# A minibinder against a fish lipocalin-family protein

An arginine projects from a strand of the target, with several tyrosines nearby. It marks the site that a 79-residue helical minibinder covers on this lipocalin/cytosolic fatty-acid binding domain-containing protein from Percomorphaceae.

Target: MGHRQSTIELKNYCSDYKLINPSHYTYRGSLNTPFPDEIGPSESGISVFTKTAGTFCRSVGVVTYDLLKNSTEENQGKLAIMFSNPFDFNLYSNLFAVGVLDINTKCDYDLYTKMYYEAEGGYLRREAKDGHLTYTSETVTITATMPDTHQPVIRVQVRQN

Starting binder: MSARERIIRQLYQMIYQLRQYLREYHYYKRRGNKEMRRYYVQLMEEMVDRIAEAFAQLDDPPQYLIEGFKAVHRRMLNL

All structures and outcomes here come from computation, not from measurement.

The arginine is target R58, which forms salt bridges with E45 and D49 on binder helix 2. Binder helix 3 lies against target L91, Y92, Y116 and Y117. Every mutation is in the binder, and each candidate is compared with the template, the best design so far.

## The C-terminal tail and helix 2

L79I is predicted to leave the stability of the complex about unchanged. Either residue rests against target Y117 and makes a backbone hydrogen bond to it. A salt bridge from binder R37 to target E118 disappears, and the starting design remains the template.

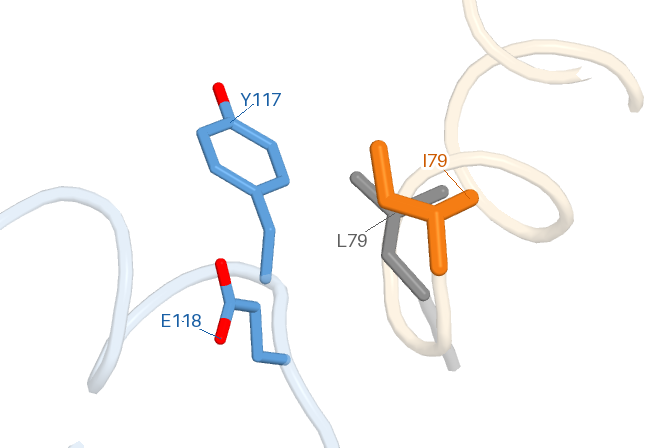
L79I beside target Y117 and E118, with the old side chain in gray, the new one in orange and target residues in blue. Dashes in these pictures mark polar contacts in a single prediction; the text counts only contacts that most of the models share.

Q42I is predicted to stabilize the complex. Both side chains lie against target Y109, but nonpolar isoleucine may suit the aromatic ring better than an amide does. Binder I66 also gains contact with target L91. This candidate becomes the template.

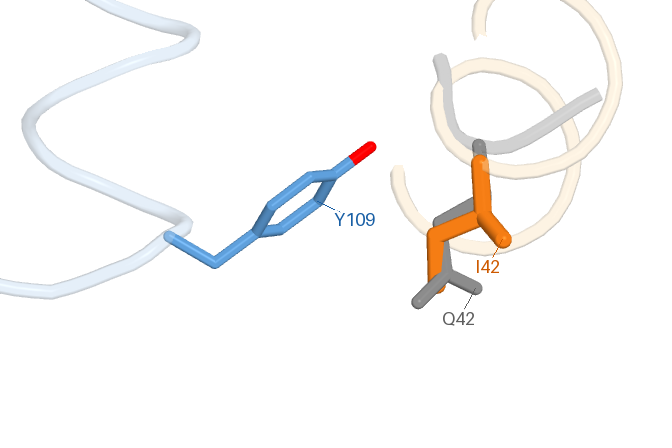
Q42I next to target Y109.

## Along the target's tyrosine-rich helix

V41T/E45Q/F69Y is predicted to destabilize the complex greatly. Neutral Q45 loses the salt bridge to target R58, and T41 only grazes target T113, where valine packed. Binder Y69 adds a hydrogen bond to target Y92. Either loss could matter, but their effects cannot be separated here.

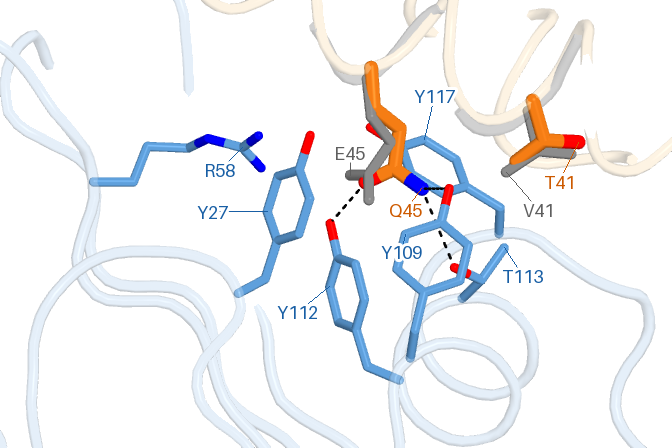
E45Q and V41T among target R58, Y109, Y112, T113 and Y117.

For M76L/N78F/L79N, the prediction is a less stable complex. Binder L76 still meets target Y117, while F78 hardly reaches the target. Binder N79 hydrogen-bonds to the Y117 backbone but gives up leucine's packing, one possible source of the penalty.

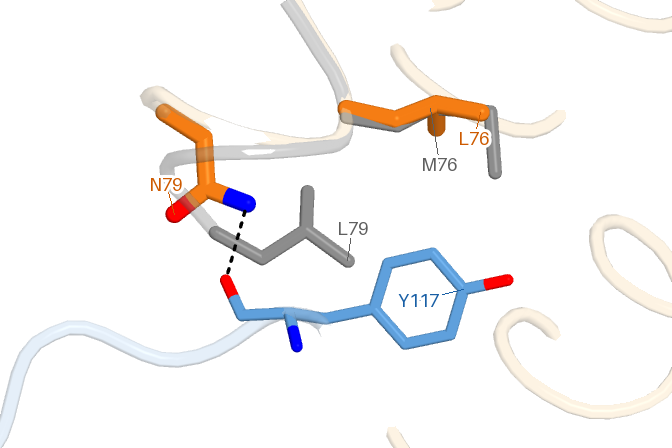
L79N and M76L around target Y117, with the old binder laid onto the new pose.

V41A alone is predicted to destabilize the complex sharply. Alanine is too short to keep valine's contact with target T113, and binder I66 loses its contact with target L91. Position 41 appears to need nonpolar bulk, which would also fit the earlier threonine candidate.

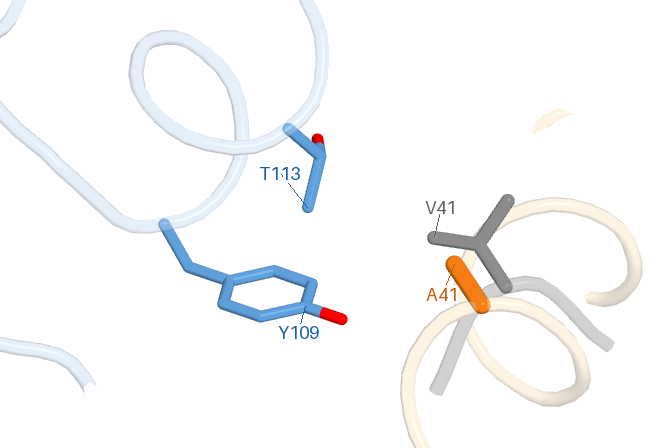
V41A facing target Y109 and T113.

## Between target C57 and Y92

A52D is predicted to stabilize the complex. Alanine scarcely reaches target L91 and Y92, whereas aspartate fits against target C57 and Y92 and hydrogen-bonds to the tyrosine. Binder V48 also gains contact with target R58, and binder D49 a hydrogen bond to target Y27. A short carboxylate plausibly suits a spot with a hydroxyl donor and a positive charge nearby. D52 joins the template.

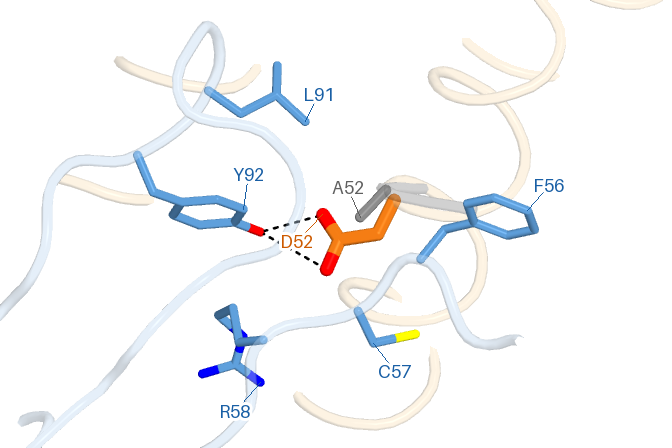
A52D among target C57, R58, L91 and Y92.

With D52P, a large destabilization is predicted. Proline touches target L91 and Y92 but offers no side-chain hydrogen bond, and binder D49 loses its salt bridge to target R58. Lacking a backbone NH, proline may also strain helix 2.

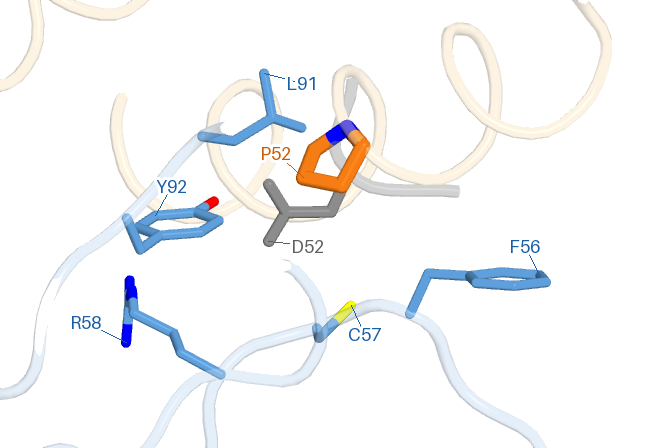
D52P near target C57, L91 and Y92.

D52F is also predicted to destabilize the complex severely. The ring contacts target R58, L91 and Y92, but the hydrogen bond is gone, and binder V48 and D49 lose packing. Extra hydrophobic surface seems a poor substitute for a compact polar fit.

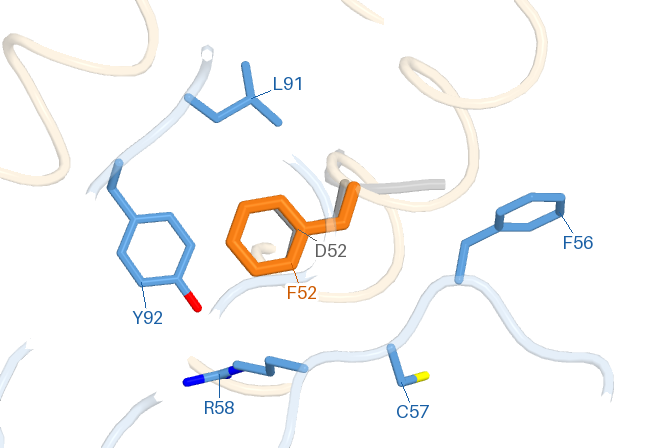
D52F beside target R58, L91 and Y92.

## Around target R58

E45H is predicted to destabilize the complex. Histidine lies among target Y27, Y109, Y112 and Y117 and hydrogen-bonds to Y109 and Y112, yet it lacks glutamate's salt bridge to R58. Binder V41 also slips off target T113. The new aromatic contacts apparently do not repay these losses.

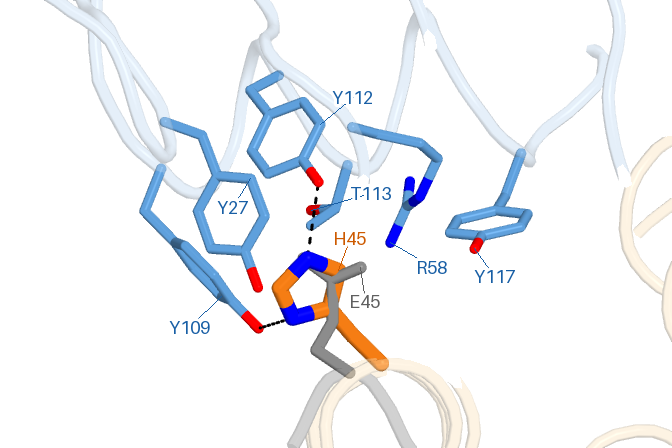
E45H with target R58 and the surrounding tyrosines Y27, Y109, Y112 and Y117.

V41I/I42R/E45H has little net effect on predicted stability, so the template stays. Binder H45 again lacks the salt bridge, and R42 only brushes target Y109. However, binder I41 reaches target T113 and E118, while binder D52 now pairs with target R58. Together, the two added mutations offset the cost of histidine, perhaps through these contacts.

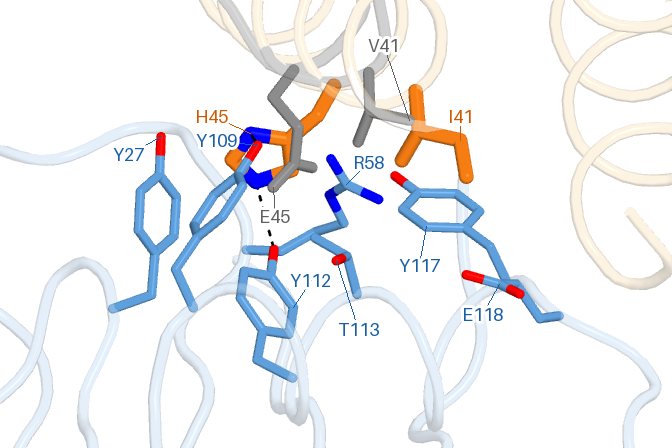
E45H and V41I near target R58, Y112, T113 and E118.

The complex is predicted to be destabilized by D52T. Threonine keeps the hydrogen bond and packing with target Y92, which may explain why it costs less than proline or phenylalanine. It gives up the negative charge and the contact with target C57.

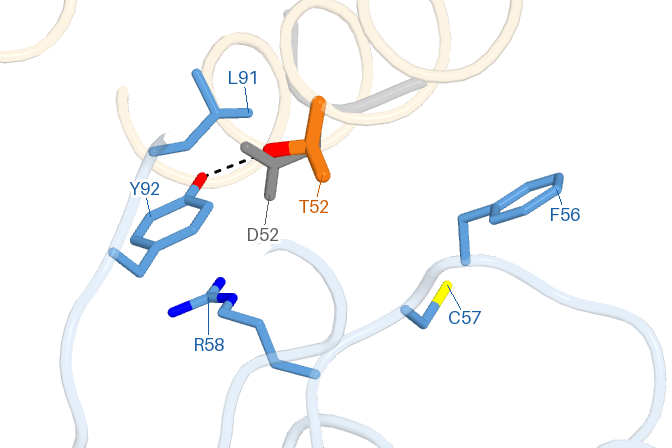
D52T beside target C57, R58 and Y92.

I42R/V48P/D52A is predicted to destabilize the complex greatly. Binder A52 loses aspartate's hold on target C57 and Y92, R42 makes little contact with target Y109, and P48 places a proline inside the helix. The salt bridge from binder E45 to target R58 also breaks. No single mutation can be assigned the blame.

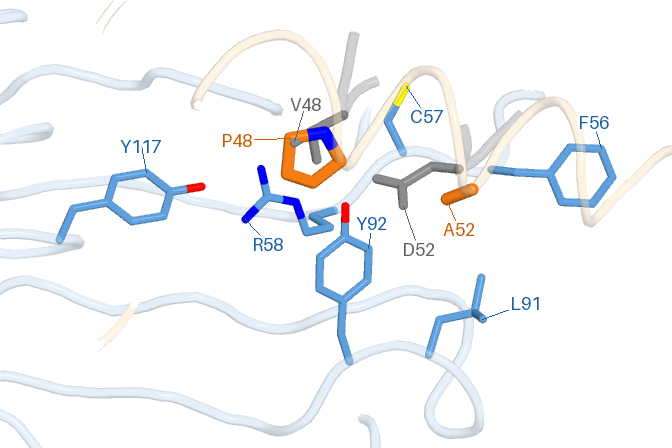
D52A and V48P with target C57, R58 and Y92.

For R38M/D52S/K70F, the predicted destabilization is large. Methionine removes the salt bridge from binder R38 to target D110. Serine touches target F56 instead of C57 and Y92, losing the hydrogen bond. Binder F70 gains packing against target L91 and Y92, evidently too little to compensate.

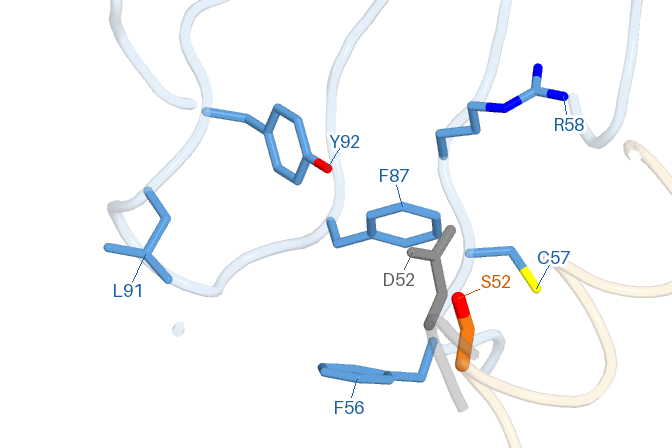
D52S near target F56, C57 and Y92.

## The length of helix 2

Y21W/V41I/E45D is predicted to stabilize the complex. The shorter acid keeps the salt bridge to target R58 and the hydrogen bonds to Y112 and Y117, and adds one to Y109. Binder I41 spans target T113 and E118, while position 21 has no lasting target contact before or after. Salt bridges also form from binder D52 to target R58 and from binder R37 to target E118. The gain belongs to the three mutations as a group, and all enter the template.

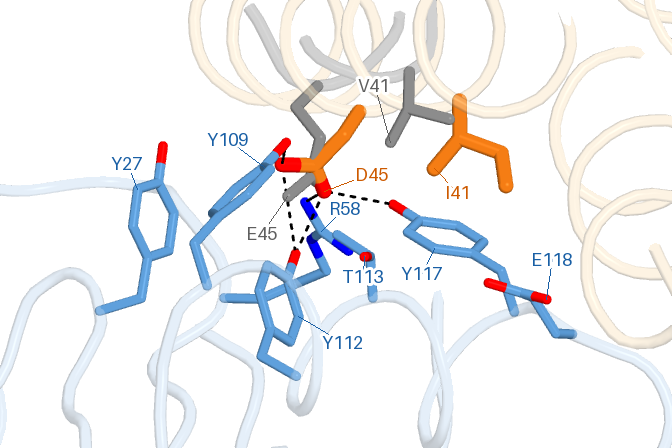
E45D and V41I among target R58, Y109, Y112, T113, Y117 and E118.

R38E/D49N/D52N is predicted to destabilize the complex. The asparagines preserve the hydrogen bonds to target Y27 and Y92 but lose the salt bridges to target R28 and R58. Binder E38 no longer engages target D110, whose charge it now shares. The pattern suggests that charge pairing contributes beyond hydrogen bonding alone.

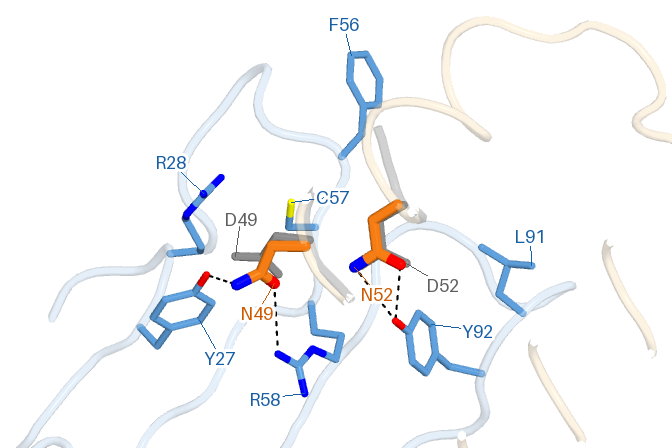
D52N and D49N with target Y27, R28, R58 and Y92.

V48A/E53Q/I66L leaves predicted stability much the same and is not carried forward. Binder A48 and L66 largely withdraw from target R58 and L91, respectively. Binder Q53 still touches target C57 but loses a salt bridge to target R28. These contacts look dispensable, at least in this combination.

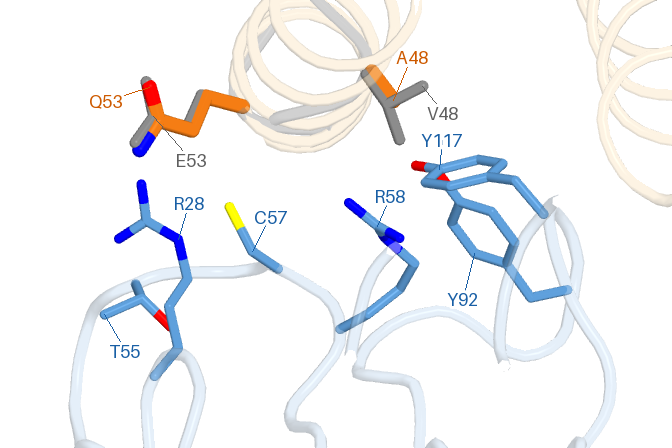
E53Q and V48A near target R28, C57, R58 and Y92.

## The whole interface

The best design carries Y21W/V41I/Q42I/E45D/A52D and is predicted to form a far more stable complex than the starting binder, with a confidently modelled interface.

Final binder: MSARERIIRQLYQMIYQLRQWLREYHYYKRRGNKEMRRYYIILMDEMVDRIDEAFAQLDDPPQYLIEGFKAVHRRMLNL

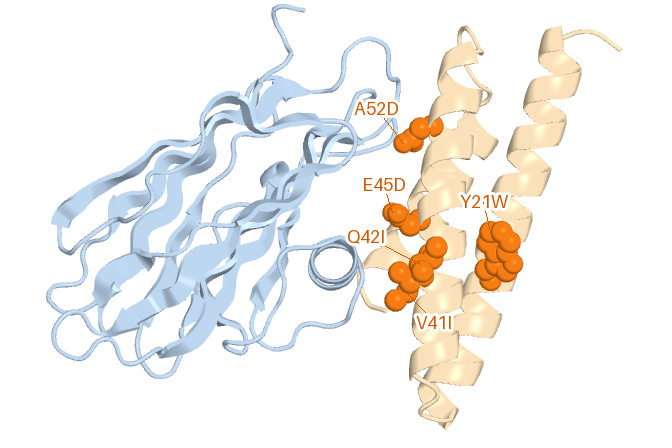
The final complex, with the target in pale blue, the binder in pale orange and the side chains that differ from the start as orange spheres.

The predictions favor a row of acids at binder positions 45, 49 and 52, each pairing with target R58 while hydrogen-bonding to tyrosine. The evidence is clearest at 52, where aspartate outperforms every single replacement tried. Beside this row, the favored design has branched nonpolar side chains at 41 and 42 against target T113 and Y109, and arginines at 37 and 38 opposite target E118 and D110.

Binder F55, F69, H73, M76, L77 and L79 cover the surface formed by target L91, Y92, Y116 and Y117, although their individual contributions are less well tested. The predictions argue against shrinking position 41, placing an aromatic ring at 52, putting proline into helix 2, or neutralizing the acids around target R58 without compensating contacts.